# Side-chain preferences of a minibinder against a HicB family protein

The surface covered by the binder comprised an exposed strand edge, its neighbouring loops, and a helical face bearing both hydrophobic and acidic side chains. It belonged to a predicted nuclease of the RNase H fold, HicB family, from Synergistales. All structures and binding outcomes described here were computed, not measured.

Target sequence: MSRSDRYRYPAILGYDVPTGRYYVLWPDLPGCTTTADTEDQALGNAQEAMSLHLWGMEDDGDPIPPPTPIQHLNLSEYEEDGNKFVVILVEIWMPSFRERMATKQRKEQVNASA

Starting 76-residue minibinder: MLEIVKKLIKLFEENDIKNIRKIVRLFDELKKYIISDGLEERFSKKMRLFYDYFTDDGAILNIVFPRSIAELLESQ

A model of the two together, with the target as the first chain:
């Protein structure tokens, strides 16, 4: 089991002109996605989405892929559709998130026995 | 509906930003089937967690949820 307390991955933060919404996707974490109405919301959602995804991978015992260094990302295919995007580095601190999940579980148990 | 769930999983696995609009639309459609079929009663704790991340302030979309639905439907 290769759990880490800290994860950092590149993500693509894109703006979709037809809907006017921001999208975040991780080249190294297929299945992890978030959307937002503003840049600030996109950054906050990205931290939460990545935390949840990696927590789920840890829970399932999945191997966690290493992050791709920014200089090795293949971004050329995204440039064809005319949408704007940037690469951001998303960093999370897992002990904080794991405690929040454990607190939610304790709350559920208390409520179920009330 | 298993067909929607399988399409969602495939779109997530392609990991392409161009799919995100379709993923959002299919999640919204899946929610309607979940409500009409009363499927929430059968959710595990983990399924509920990922579903709530989608539905409460609704912007965190994760492959774990459609995978969990596929498993649930196969157990019927």
């Amino acid at each position: 089991m290769s759990r880490s307390d800290r994860y950092r991955y590149p993500a693509i933060l894109g703006y979709d002109v037809p809907t006017g919404r921001y999208y975040v996707l991780w080249p190294d974490l297929p299945g992890c996605t978030t959307t937002a109405d503003t840049e600030d919301q996109a950054l906050g959602n990205a931290q939460e989405a990545m935390s949840l995804h990696l927590w789920g991978m840890e829970d399932d015992g999945d191997p966690i892929p290493p992050p791709t260094p920014i200089q090795h990302l293949n971004l050329s295919e995204y440039e064809e559709d005319g949408n704007k995007f940037v690469v951001i580095l998303v960093e999370i601190w897992m002990p904080s998130f794991r405690e929040r999940m454990a607190t939610k579980q304790r709350k559920e148990q208390v409520n179920a026995s009330a | 509906m298993l067909e929607i769930v399988k399409k969602l999983i495939k779109l997530f696995e392609e990991n392409d930003i161009k799919n995100i609009r379709k993923i959002v639309r299919l999640f919204d459609e899946l929610k309607k089937y979940i409500i009409s079929d009363g499927l929430e009663e059968r959710f595990s704790k983990k399924m509920r967690l990922f579903y709530d991340y989608f539905t409460d302030d609704g912007a965190i979309l994760n492959i774990v949820f459609p995978r969990s639905i596929a498993e649930l439907l196969e157990s019927q």

Each variant was made by replacing binder residues in the running best, initially the starting design.

## Variant 1

With Lys18Phe, Leu49Ile, Phe50Leu and Leu61Ala, the binder was predicted to bind much more weakly. Ile49 kept target Trp55 but left Leu52, against which the smaller Leu50 still rested. Binder Asn62 also lost its hydrogen bond to target His53. Poorer packing on the helical face may have contributed, although no replacement was isolated.

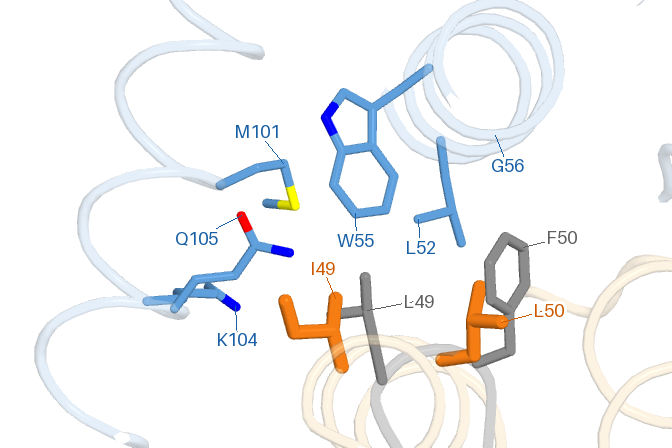
Leu49Ile and Phe50Leu near target Leu52, Trp55 and Met101, with old side chains gray, new ones orange and target residues blue. Throughout, dashed lines are the polar contacts of just the one model drawn; some don't hold up in repeat predictions, and the text doesn't count them.

## Variant 2

Arg21Val and Lys46Ile gave a variant predicted to bind far more weakly. Arg21 had formed a salt bridge with target Asp16, and Lys46 with target Asp59 and Asp60. Aliphatic side chains cannot pair with carboxylates, which may explain why the binder could not be placed reliably.

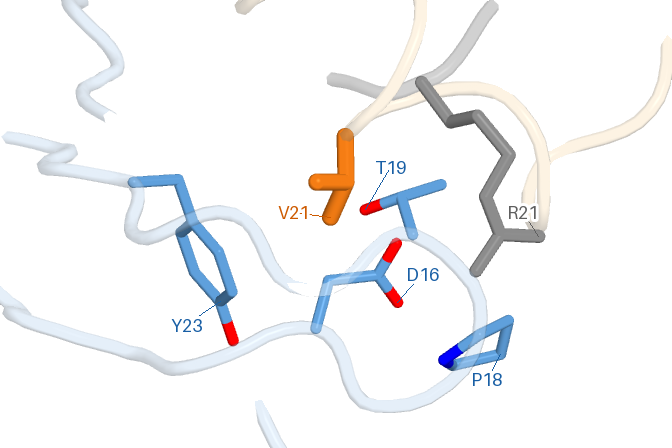
Arg21Val with target Asp16, Pro18 and Thr19.

## Variant 3

The combination of Phe12Gly, Ile17Pro, Ala59Pro and Leu61Phe was predicted to bind more weakly. Backbone bonds to the target strand survived, but Gly12 exchanged packing against target Gly31 for a backbone hydrogen bond, and Pro59 no longer leaned on target Thr35. The added contacts of Pro17 and Phe61 apparently did not compensate.

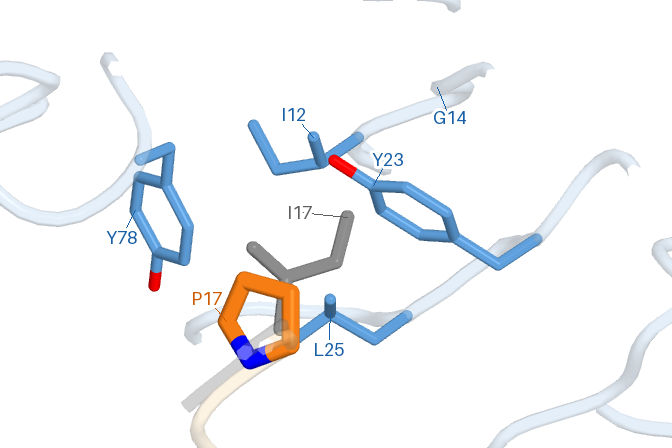
Ile17Pro with target Tyr23, Leu25 and Tyr78.

## Variant 4

After Asn15Ser, Lys45Leu, Tyr53Met and Ala59Gly, the design was predicted to bind much more weakly. Ser15 lacked the asparagine's hydrogen bonds to the backbone of target Trp26 and Pro27. Met53 still touched target Leu52 but had no hydroxyl for Glu48. Losing these polar anchors was a plausible cause.

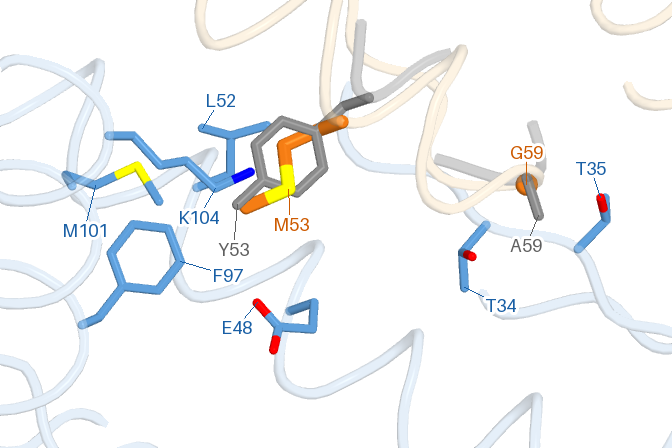
Tyr53Met and Ala59Gly with target Thr35, Glu48 and Leu52.

## Variant 5

The variant carrying Ala59Thr and Asn62Ser was predicted to bind more tightly and became the running best. Thr59 preserved the backbone bonds to target Thr34 and Thr35, and Ser62 the hydrogen bond to target His53. Binder Lys46 gained contacts with target Trp55 and Gly56. Threonine's preference for strands may have helped, but the two replacements were not separated.

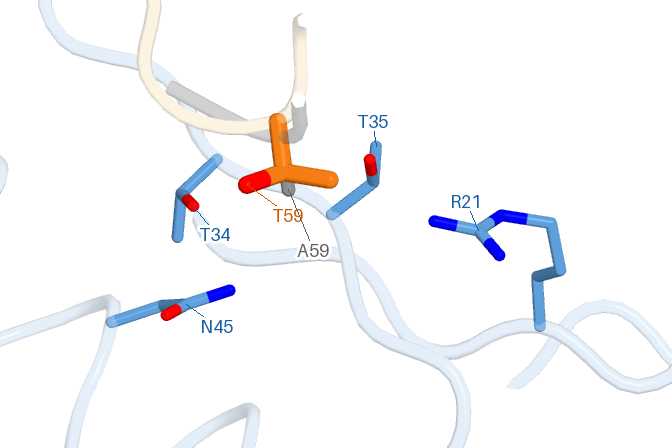
Ala59Thr with target Thr34, Thr35 and Asn45.

## Variant 6

Phe12Gly with Lys46Ala yielded a binder predicted to bind far more weakly. Alanine only grazed the surface where lysine had lain along target Trp55 and paired with Asp59 and Asp60. Because Phe12Gly had accompanied a milder decline in variant 3, the missing lysine probably added to the cost.

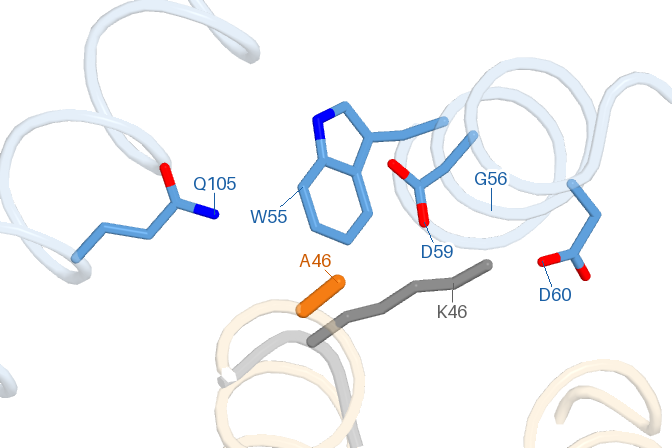
Lys46Ala with target Trp55, Asp59 and Asp60.

## Variant 7

With Ile17Pro, Arg48Leu, Phe50Asn and Thr59Val, the design was predicted to bind much more weakly. No dependable arrangement of the complex emerged. Phe50 had covered target Leu52, Trp55 and Gly56, a nonpolar patch that presumably suited asparagine poorly.

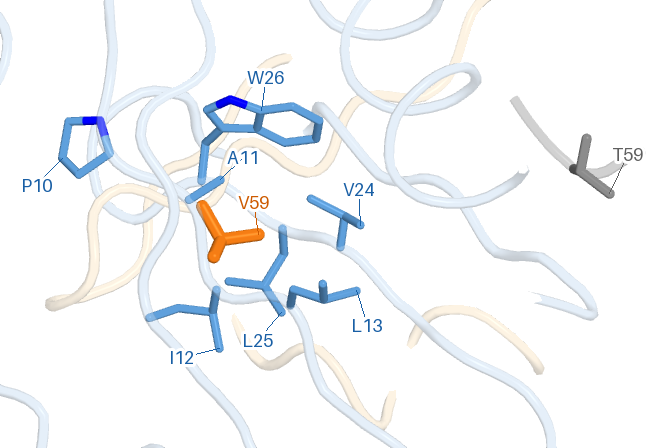
Thr59Val, with the variant laid onto the earlier design's pose and target Ile12, Val24 and Leu25 drawn.

## Variant 8

Leu61Phe and Ser68Arg left predicted binding essentially unchanged and were not retained. Phe61 met target Thr33 as leucine had, through both backbone and side chain. Arg68 added salt bridges to target Asp59 and Asp60, perhaps of little value because binder Lys46 already engaged them.

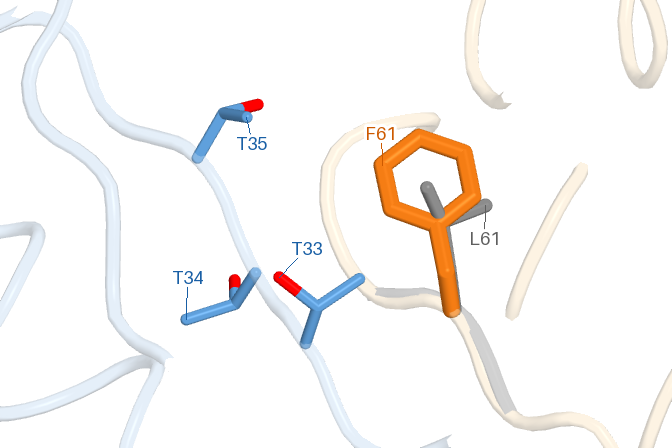
Leu61Phe with target Thr33, Thr34 and Thr35.

## Variant 9

Together, Phe12Thr, Ile17Tyr, Phe50Val and Tyr53Leu produced a variant predicted to bind far more weakly. Val50 and Leu53 gave up close packing against target Leu52, and the hydrogen bond to target Glu48 disappeared. Tyr17 gained a hydrogen bond to target Asp81, but this seemingly could not offset the lost rings.

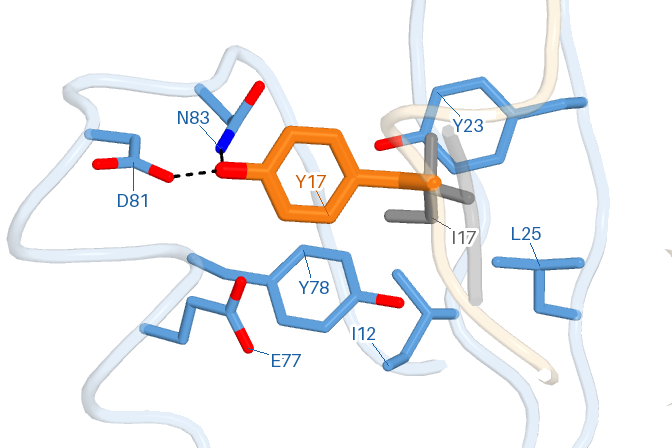
Ile17Tyr with target Tyr23, Tyr78 and Asp81.

## Variant 10

A binder bearing Glu13His, Arg21Lys, Leu49Phe and Val64Ser was predicted to bind much more weakly. Its position on the target was uncertain, leaving the cause unresolved. Phenylalanine may have crowded the space Leu49 occupied beside target Trp55, while serine removed the nonpolar group that had met target Gly56.

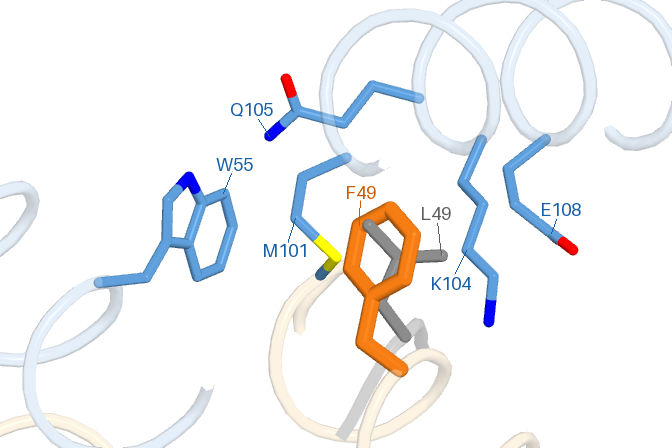
Leu49Phe with target Trp55, Met101 and Gln105.

## Variant 11

Following Arg48Gly, Leu49Ala, Phe50Trp and Asp52Phe, the design was predicted to bind far more weakly. No convincing complex was obtained. Leu49 and Phe50 had both contacted target Trp55, so shrinking one and enlarging the other may have spoiled the fit. Glycine could also have destabilized their helix.

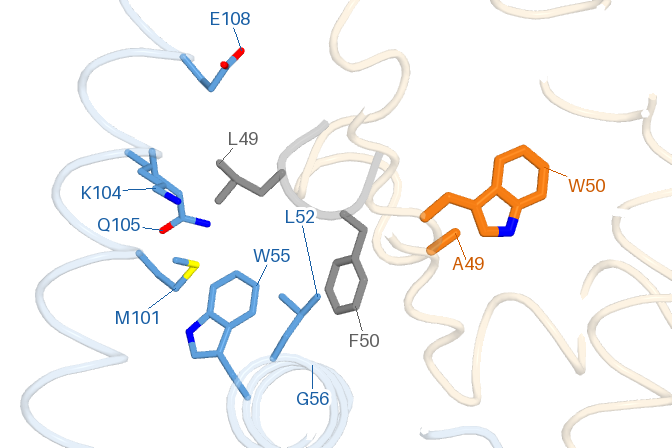
Leu49Ala and Phe50Trp, overlaid on the earlier design's pose, with target Leu52 and Trp55.

## Variant 12

Phe12Lys, Tyr53Leu, Leu61Glu and Ser62Ala gave a design predicted to bind much more weakly. Its contacts could not be assigned with confidence. The replacements removed the hydroxyls bonded to target Glu48 and His53 and put charges where nonpolar groups had met target Gly31 and Thr33. Either change could have been costly.

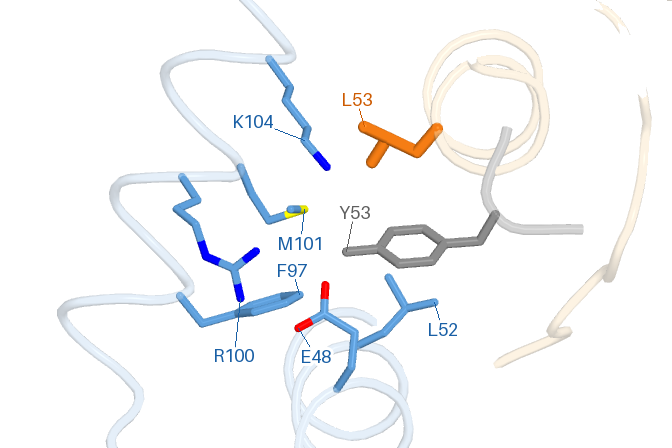
Tyr53Leu, superimposed on the earlier design's pose, with target Glu48 and Leu52.

## Variant 13

With Ile17Ala, Leu49Ile, Phe54Ala and Asp56Lys, the binder was predicted to bind more tightly, and all four replacements entered the running best. Ala17 kept target Tyr23 but not Leu25, while Ile49 traded target Lys104 for Met101, a better hydrophobic partner. Positions 54 and 56 made no persistent target contact before or after. Leu49Ile had also appeared in variant 1, and the contacts did not establish the source of the gain.

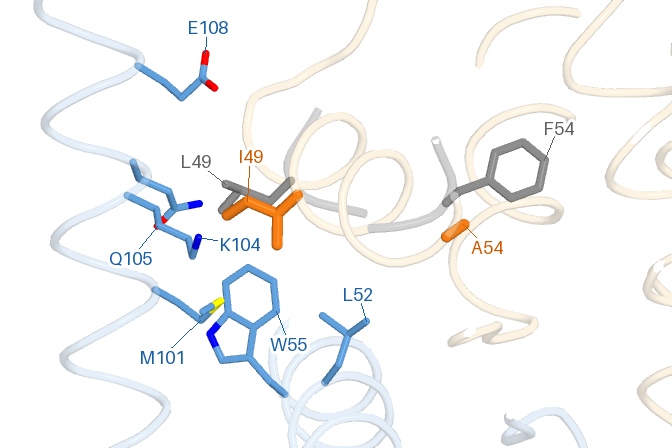
Leu49Ile and Phe54Ala with target Trp55, Met101 and Gln105.

## Variant 14

The variant combining Arg48His and Leu61Phe was predicted to bind far more weakly. It had no well-defined placement, which the old contacts did not explain, as Arg48 had only brushed target Glu108. Tolerance of Leu61Phe in variant 8 pointed tentatively to position 48, although the surrounding sequence differed.

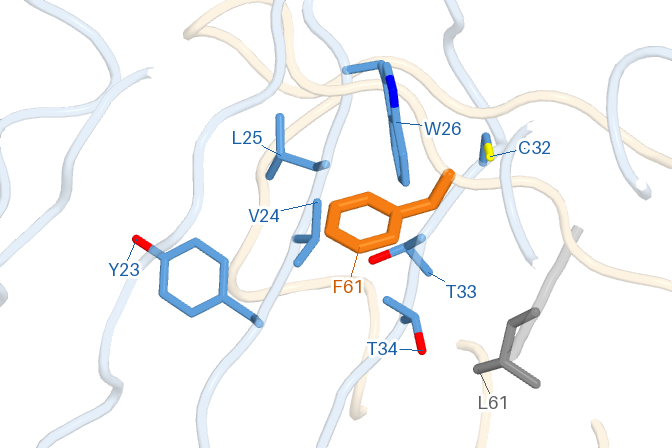
Leu61Phe, laid onto the earlier design's pose, with target Cys32, Thr33 and Thr34.

## Variant 15

After Phe12Leu, Ile49Val, Phe50Met and Thr59Ile, the design was predicted to bind about as tightly, and the running best stood. Leu12 still met target Gly31, Val49 target Trp55 and Met101, and Met50 target Leu52, while Ile59 kept the backbone pairing. These hydrophobic replacements apparently preserved enough of the interface.

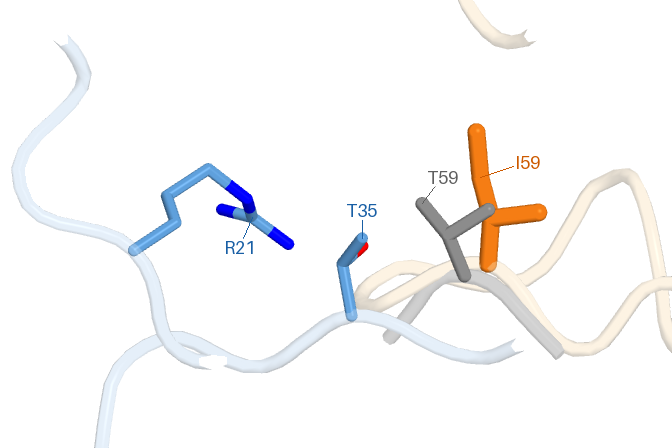
Thr59Ile with target Arg21 and Thr35.

## Variant 16

Lys18Arg, Lys46Trp, Ile60Gly and Leu61Phe yielded a variant predicted to bind much more weakly. Trp46 lay against target Trp55 but could not form salt bridges with Asp59 and Asp60. Gly60 lost the packing against target Asn45, Glu48 and Ala49, and binder Thr59 lost its backbone pairing with target Thr35. These losses probably outweighed the new salt bridges from Arg18 to target Glu80 and Asp81.

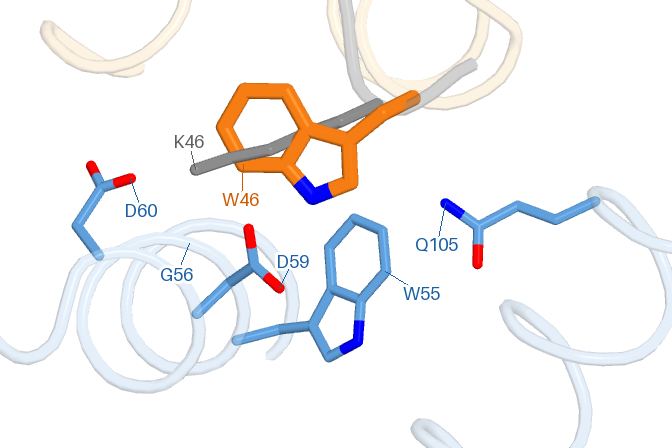
Lys46Trp with target Trp55, Asp59 and Asp60.

## What the predictions favored

Variant 13 was the best design overall. It carried Ile17Ala, Leu49Ile, Phe54Ala, Asp56Lys, Ala59Thr and Asn62Ser, had a confidently modelled interface, and was predicted to bind more tightly than the starting design.

Final sequence: MLEIVKKLIKLFEENDAKNIRKIVRLFDELKKYIISDGLEERFSKKMRIFYDYATKDGTILSIVFPRSIAELLESQ

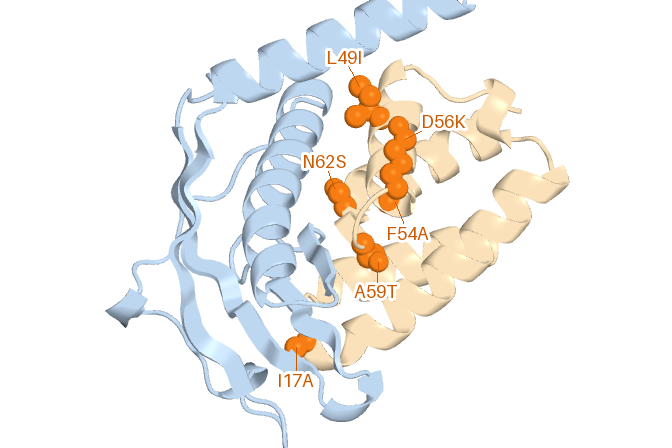
The final complex, with the target pale blue, the binder pale orange and side chains differing from the start as orange spheres.

Because replacements came in groups, preferences at single positions remained inferences. The predictions favored backbone pairing of binder residues 59 to 63 with target Gly31 to Thr35, supported by hydrophobic bulk at 60 and a hydrogen-bonding side chain at 62 for target His53. On the helical face, they favored lysine at 46 for target Asp59 and Asp60, a medium aliphatic residue at 49, phenylalanine or methionine at 50, and tyrosine at 53 for target Glu48 and Leu52. Elsewhere on the binder, they favored phenylalanine or leucine at 12, asparagine at 15, and arginine at 21 facing target Asp16.

The changes to avoid were removal of the charges at binder positions 21 and 46, replacement of Arg48 or Tyr53, and small or polar side chains at 12, 50 and 60. New peripheral contacts did not rescue predicted binding once central ones were lost.